The starting design is a 64-residue minibinder that lays two helices against the starvation-inducible DNA-binding protein of Actinomycetes.

Target sequence, possibly one domain of the protein: MTTSTSTSTPTPTPVHTSAPTIEGTLPEASRRTVGDALQGALVDLIDLSLLAKQAHWTVVGPRFRSVHLQLDEMVDTARTYADTVAERASAIGVAPDGRATTVGKLTQLPQPPSGWLADGDVVALLVEALGGVILRMRERIDATDAPDPVSQDLLIALTAELEKQRWMFQAENH

Starting design: GDDEADEEAEQELLERYQRFYKRFGPRMSDEELAQFIERYERARESLRRYGEKRRARRARRRRR

Predicted structure:
């Protein structure tokens, strides 16, 4: 007699339960609003870093070296600010979720086809991706104004840096 | 107003995705194209929700 010892995987504890939790200083409604903004920013930044790194490996053409190096600057920027927004979420008692499956399910960044990409196409790709991310960051800046100016300040700073990167890429394509 | 701003934002989103499609669409597999469409629809829904939340925040401020 073969008994299948089917021990179900424990149901994960919901992230908003009282224990184990990190206590923040924000009212619950503010914490939810700010947490959603930080989580959205995290997804955008992780996927932006993946997009930029993939292009870094597959770019070809006469501007290869400058675009190849600029893409790694973008990766470094995206990863630095991903850490910043994730740790802010933790600090206000919202567990950030940067897992690959979560990013894949939630990302709004369009993907170019697999394979080699011409340098001009890579530049256009990054300018458009940054444009979309920046618009969403400005929405998050608006959403965090009343409930948490401290988180808003972090989003403002990272948005300025993303706009700088967009200019840097845009300048490559002339 | 809010409605005109929302319409302009949605139009800009469409144009961004149309430029992407013009550049990369011919090289996309069927699966890549399906994913591209899904991400556009996801982005549209996100933009619509943002407009609704912004209007709700403004209504609460006026009631105070």
């Amino acid at each position: 007699m073969t008994t299948s010892t089917s021990t179900s995987t424990p149901t994960p504890t919901p992230v908003h339960t009282s224990a184990p939790t990190i206590e923040g200083t924000l009212p619950e409604a503010s914490r939810r609003t700010v947490g959603d903004a930080l989580q959205g920013a995290l997804v955008d930044l992780i996927d932006l870093s993946l997009l930029a790194k993939q292009a870094h490996w597959t770019v070809v053409g006469p501007r290869f070296r400058s675009v190849h190096l600029q893409l790694d600057e973008m990766v470094d920027t995206a990863r630095t600010y991903a850490d910043t927004v994730a740790e802010r979420a933790s600090a206000i008692g919202v567990a950030p979720d940067g897992r690959a499956t979560t990013v894949g399910k939630l990302t709004q960044l369009p993907q170019p086809p697999s394979g080699w990409l011409a340098d001009g196409d890579v530049v256009a790709l990054l300018v458009e991706a940054l444009g979309g991310v920046i618009l969403r960051m400005r929405e998050r800046i608006d959403a965090t104004d009343a409930p948490d100016p401290v988180s808003q300040d972090l989003l403002i700073a990272l948005t300025a840096e993303l706009e700088k990167q967009r200019w840097m890429f845009q300048a490559e394509n002339h | 107003g809010d409605d005109e701003a929302d319409e302009e934002a949605e139009q800009e989103l469409l144009e961004r995705y149309q430029r992407f499609y013009k550049r990369f669409g011919p090289r996309m597999s069927d699966e890549e194209l399906a994913q591209f469409i899904e991400r556009y629809e996801r982005a549209r829904e996100s933009l619509r929700r943002y407009g609704e939340k912004r209007r709700a925040r403004r209504a609460r401020r006026r009631r105070r």

Residues numbered above 100 belong to the target, as does Asp47; all others named here are the binder's. On the binder's first helix, Phe20 and Phe24 cover Leu125 and a proline-rich loop running from Pro110 to Pro113, while arginines pair with Asp121 and Glu128. The second helix follows the target's backbone around Gln108 and extends to Glu139 and Asp142.

Every statement about binding traces back to a predicted score for the interface, and the structures too are computed rather than measured. Each mutant is built on and compared with the working design, the best so far.

## Positions 19, 23 and 36

What happens on changing Arg19 to Gln, Arg23 to Val and Phe36 to Tyr?

Result: The mutant scores far below the starting design and has no reliable placement on the target. Neutral side chains cannot keep the arginines' salt bridges to Glu128 and Asp121, a plausible cost, though the change beside Pro110 may also contribute.

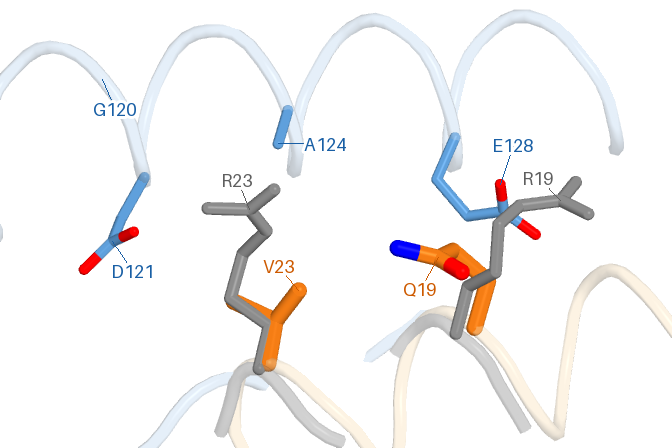
Arg23 to Val and Arg19 to Gln near Asp121 and Glu128, with old side chains gray, new ones orange and target residues blue. In every panel, a dashed line is a polar contact in that particular model; the text counts only contacts that most of the models share.

## Positions 20, 23 and 42

How does the binder fare with Phe20 to Trp, Arg23 to Trp and Arg42 to Ile?

Result: Predicted affinity falls steeply, leaving the pose uncertain. Tryptophan may crowd Phe20's site against the proline-rich loop. The other replacements cannot reproduce Arg23's salt bridge or Arg42's hydrogen bonds to the backbone of Lys105 and Thr107.

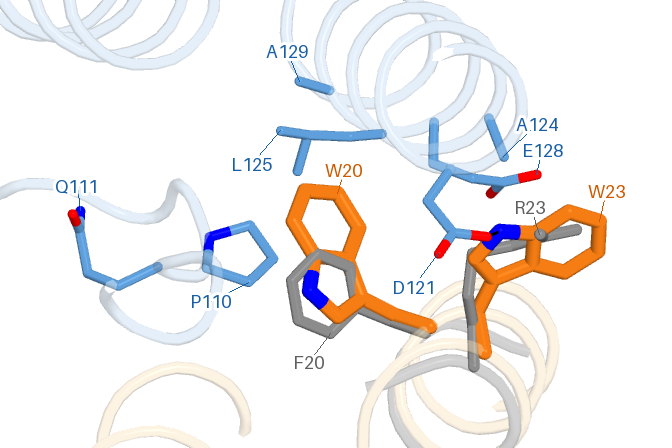
Phe20 to Trp and Arg23 to Trp, with target Pro110, Asp121 and Leu125.

## Position 23

What does Arg23 to His do alone?

Result: It scores far below the working design. Histidine still touches Ala124, but a hydrogen bond replaces the salt bridge to Asp121, and Phe20 loses contact with Pro112. Histidine is shorter and mostly uncharged, so arginine's reach and charge probably matter here.

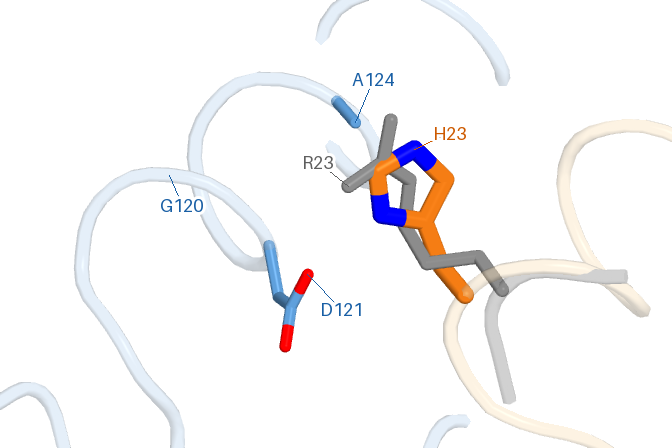
Arg23 to His beside target Asp121 and Ala124.

## Positions 32, 43 and 47

What follows from Glu32 to Ser, Ala43 to Leu and Leu47 to Gln?

Result: There is a large fall in predicted affinity, and no dependable complex emerges. Serine may be too short for Glu32's hydrogen bond to the Ser114 backbone, and leucine too bulky where Ala43 meets Gln108. Leu47 only grazes Glu139 beforehand.

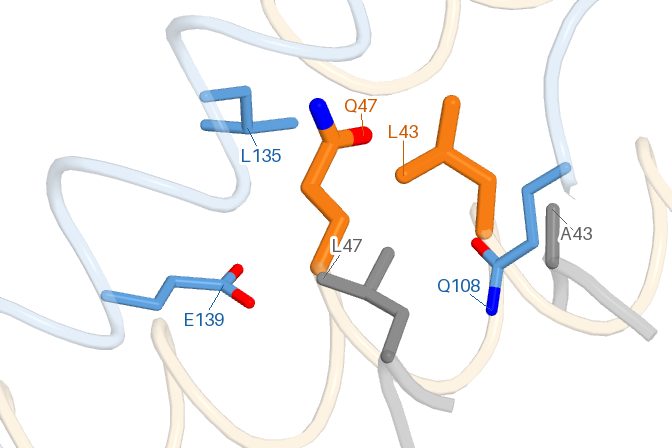
Ala43 to Leu and Leu47 to Gln, with target Gln108, Leu135 and Glu139.

## Positions 16, 19 and 23

How do Arg16 to Tyr, Arg19 to Tyr and Arg23 to Ile affect the design?

Result: The mutant scores far lower, with its position on the target unresolved. It gives up the positive charges that pair with Glu128 and Asp121, and the added nonpolar surface apparently cannot compensate.

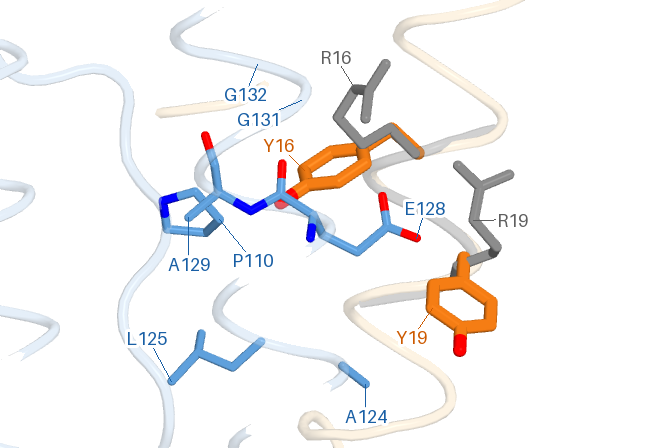
Arg16 to Tyr and Arg19 to Tyr, laid onto the earlier pose near target Glu128 and Gly131.

## Positions 19, 23 and 27

What about Arg19 to Gln, Arg23 to Lys and Arg27 to Pro?

Result: Predicted affinity drops sharply, and the new contacts cannot be trusted. Lysine keeps a positive charge for Asp121, but glutamine offers none to Glu128. Proline may also distort the end of the first helix, where Arg27 rests on Pro113.

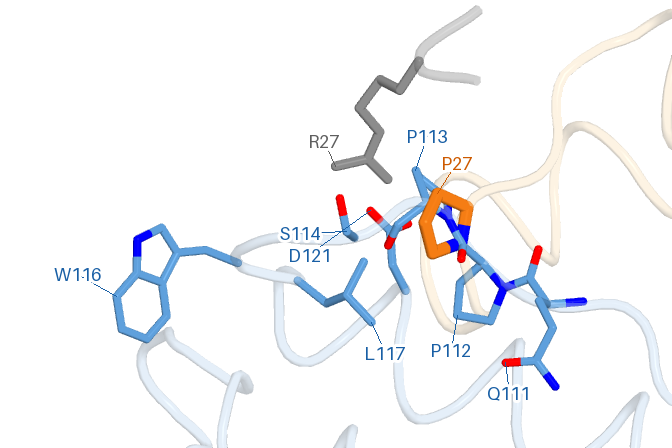
Arg27 to Pro, laid onto the earlier pose near target Pro113 and Asp121.

## Position 43

What is the effect of Ala43 to Gln?

Result: This mutant scores far below the working design and finds no convincing pose. Alanine sits directly against Gln108, which suggests that there is little room for a long side chain.

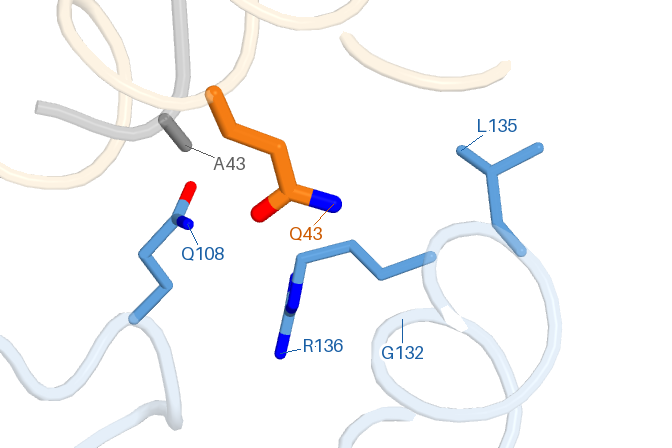
Ala43 to Gln near target Gln108 and Arg136.

## Position 36

How does Phe36 to Asn compare?

Result: Predicted affinity rises, and Asn36 enters the working design. The ring's contact with Pro110 gives way to packing against Gln111 and a hydrogen bond to its backbone. Loops often expose backbone groups that a small amide can satisfy, and that gain seems to outweigh Tyr17's lost contacts with Gln108 and Pro110.

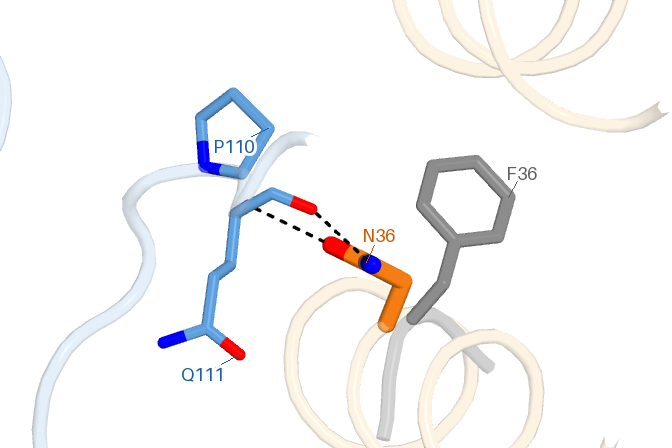
Phe36 to Asn beside target Pro110 and Gln111.

## Position 20

What does Phe20 to Val do?

Result: The score lands far below that of the working design, and the pose becomes unreliable. Phenylalanine spans Pro110, Gln111, Pro112 and Leu125, a surface that the short, branched valine probably cannot cover.

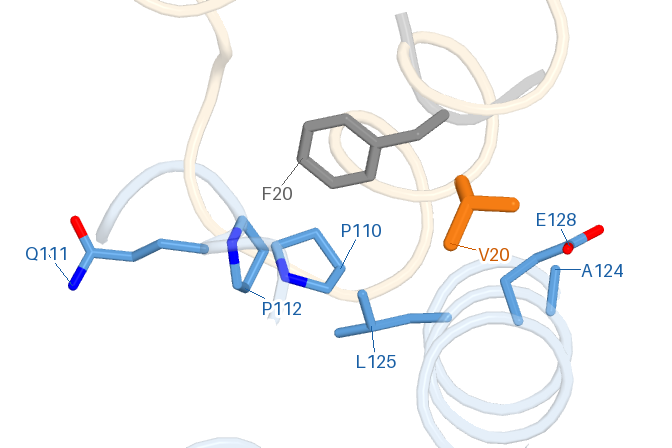
Phe20 to Val, laid onto the earlier pose near target Pro110, Pro112 and Leu125.

## Position 39

What comes of Arg39 to Asn?

Result: Predicted affinity is about unchanged, and Arg39 stays. Asparagine loses the salt bridge to target Asp47 but keeps the hydrogen bond to the Leu109 backbone and settles against Thr107 and Gln108. The gains and losses appear to balance.

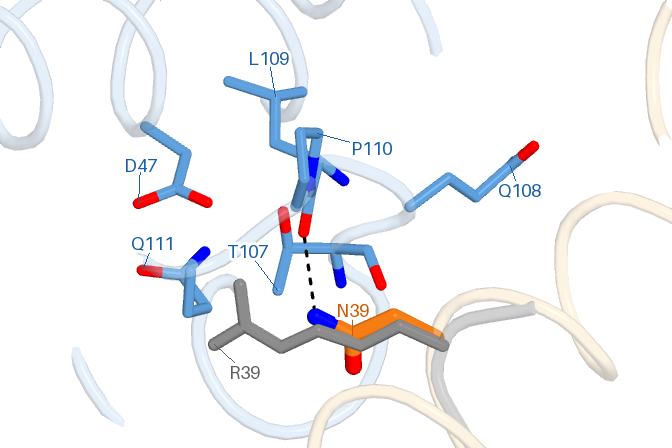
Arg39 to Asn, with target Asp47, Thr107, Gln108 and Leu109.

## Positions 32, 36 and 39

What if Glu32 to Gln, Asn36 to Phe and Arg39 to Asn come together?

Result: The combination scores far lower and cannot be placed with confidence. It removes Asn36's hydrogen bond to Gln111 and Arg39's salt bridge, while altering the residue that meets Ser114. Phe36 and Asn39 each allow a pose in earlier designs, so Gln32 or the combined losses may be responsible.

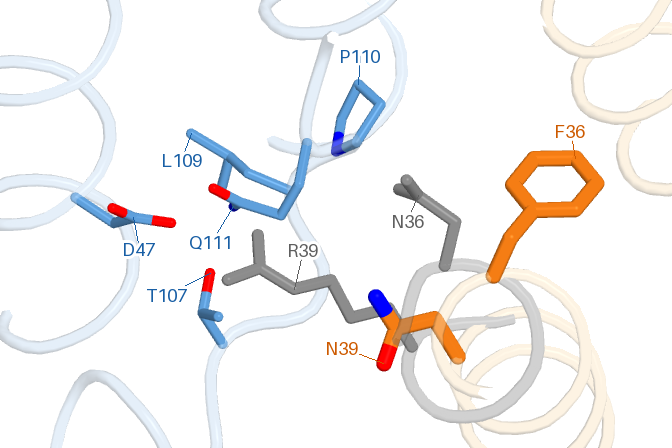
Arg39 to Asn and Asn36 to Phe near target Asp47, Pro110 and Gln111.

## Positions 9, 43 and 53

Where do Ala9 to Ile, Ala43 to Ser and Lys53 to Ala lead?

Result: The mutant scores above the working design, and all three mutations carry forward. Ile9 reaches the nonpolar Leu135, which alanine does not. Ser43 hydrogen-bonds to Gln108, presumably fitting where glutamine and leucine are too large. Position 53 has no lasting target contact either way, and no single mutation can take the credit.

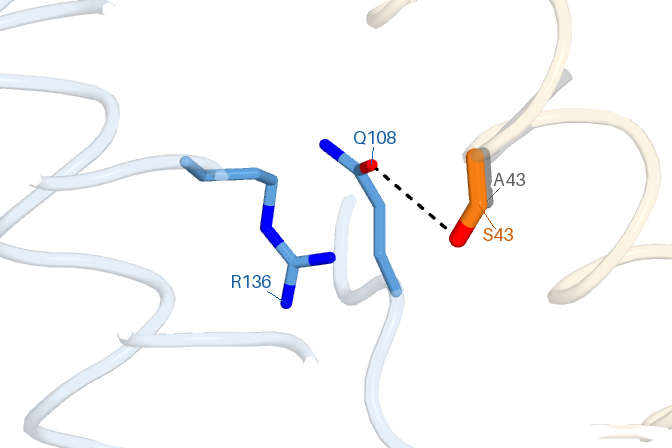
Ala43 to Ser beside target Gln108 and Arg136.

## Positions 9, 27 and 54

How does the design respond to Ile9 to Val, Arg27 to Leu and Arg54 to Met?

Result: Predicted affinity falls. Val9 and Leu27 preserve the packing against Leu135 and Pro113. In the working design, however, Arg27 now pairs with Asp121 and Arg54 with Glu139, and losing those salt bridges is the likely cost.

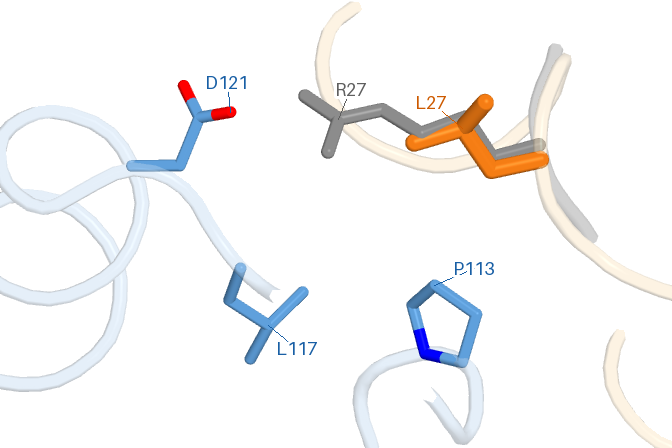
Arg27 to Leu near target Pro113 and Asp121.

## Position 42

What happens with Arg42 to Gln?

Result: The mutant scores about level and is not adopted. Arginine hydrogen-bonds to the backbone of Lys105 and Thr107, whereas glutamine merely brushes that stretch. The contacts do not explain why this costs so little.

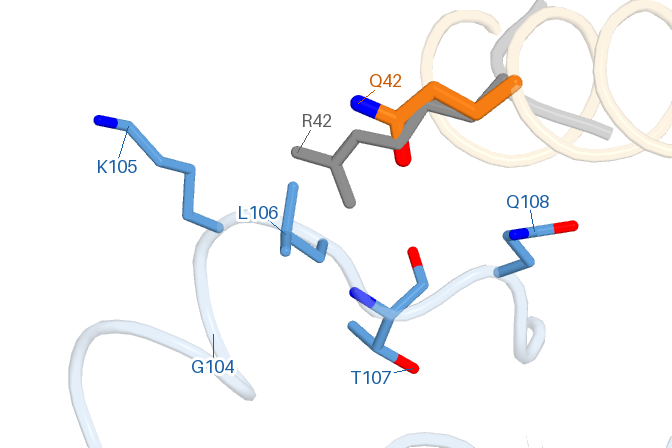
Arg42 to Gln along target Lys105, Leu106, Thr107 and Gln108.

## Positions 20, 50 and 57

What do Phe20 to Leu, Tyr50 to Phe and Arg57 to Tyr bring?

Result: Predicted affinity falls a long way, with no trustworthy pose. The mutant lacks the ring over the proline-rich loop, the hydroxyl that can bond to Arg140 and the charge that pairs with Asp142. Any of these could matter.

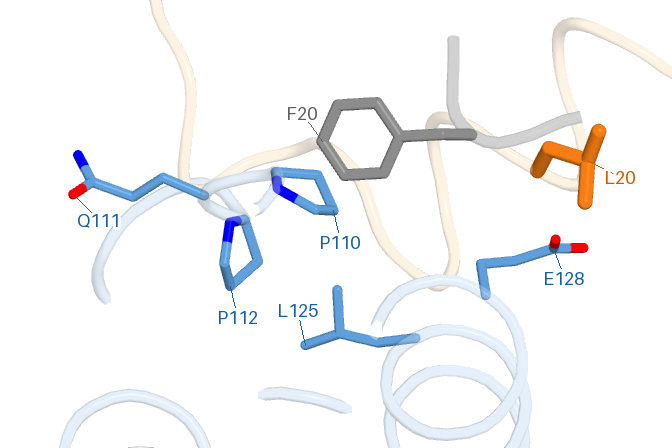
Phe20 to Leu, laid onto the earlier pose near target Pro110, Pro112 and Leu125.

## Positions 12, 16 and 46

What is the outcome of Glu12 to Arg, Arg16 to Leu and Ser46 to Thr?

Result: This mutant scores above the working design and replaces it. Arg12 lies against Leu135 as glutamate does, and Leu16 keeps the packing on Glu128 and Gly131 without the salt bridge. Thr46 turns serine's glancing contacts into a hydrogen bond to Gln108 and packing against Arg136. Leu13 also takes over from Ile9 at Leu135. A closer overall fit may explain the gain.

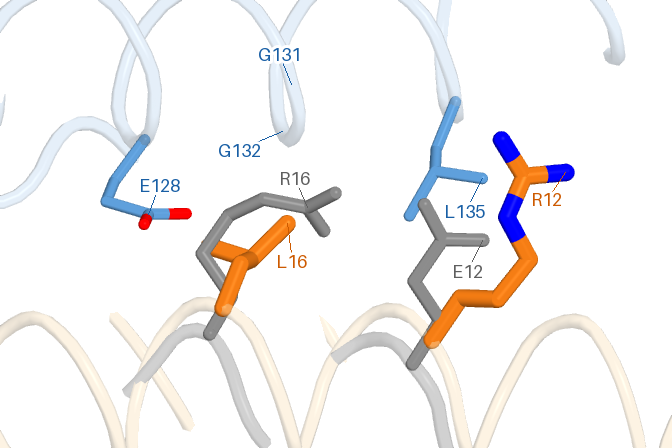
Arg16 to Leu and Glu12 to Arg, with target Glu128, Gly131 and Leu135.

## Positions 24, 47 and 54

How do Phe24 to Asn, Leu47 to Phe and Arg54 to Lys fare?

Result: They score far below the working design and leave the binding geometry in doubt. Asparagine probably cannot replace Phe24's broad contact with Pro112, Pro113 and Leu125. Phe47 could also crowd Arg136 and Glu139, although Lys54 at least retains its charge.

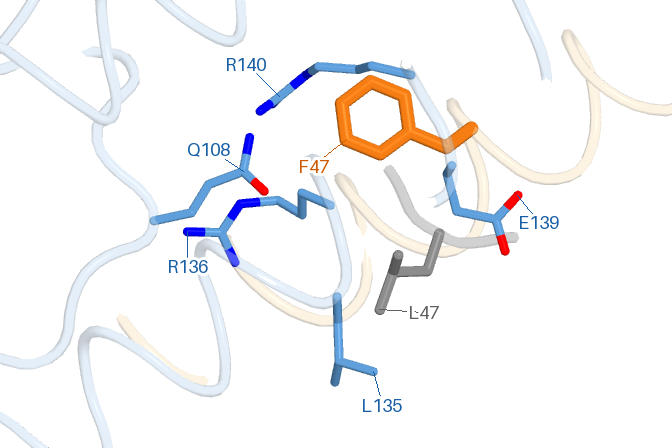
Leu47 to Phe, laid onto the earlier pose near target Arg136 and Glu139.

## Positions 5, 37 and 45

What results from Ala5 to Leu, Ile37 to Arg and Glu45 to Asp?

Result: Predicted affinity holds roughly steady, and the working design stays. None of these positions keeps in touch with the target before or after mutation, which likely explains the lack of effect.

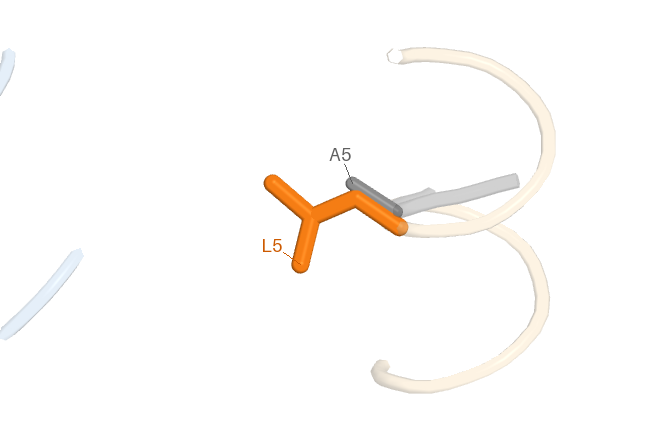
Ala5 to Leu, with no target residue close enough to draw.

## What this target wants

The best design carries Ala9 to Ile, Glu12 to Arg, Arg16 to Leu, Phe36 to Asn, Ala43 to Ser, Ser46 to Thr and Lys53 to Ala. It scores far above the start, and its interface is confidently predicted.

Final design: GDDEADEEIEQRLLELYQRFYKRFGPRMSDEELAQNIERYERSRETLRRYGEARRARRARRRRR

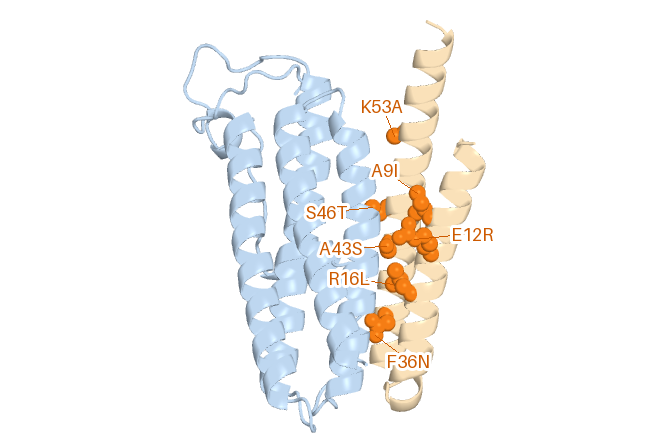
The final complex, with the target pale blue, the binder pale orange and side chains that differ from the start as orange spheres.

On the first helix, the predictions favor phenylalanines at 20 and 24 over the proline-rich loop and Leu125, with Arg23 paired to Asp121. Single mutations support Phe20 and Arg23. The evidence for Phe24, and for arginines at 19, 27, 54 and 57 facing Glu128, Asp121, Glu139 and Asp142, comes only from combined mutations. Position 16 accepts leucine, and Leu135 offers nonpolar contact nearby.

On the second helix, the predictions favor compact polar side chains: Asn36 for the Gln111 backbone and, less certainly, Ser43 and Thr46 for Gln108 and Arg136. Leu47 and Tyr50 pack around Glu139. Positions 39 and 42 each tolerate a neutral amide when changed alone.

The changes to avoid, by these predictions, are shrinking the central phenylalanines, putting a long side chain at 43, replacing Arg23 and stripping several positive charges from opposite the target's acidic residues.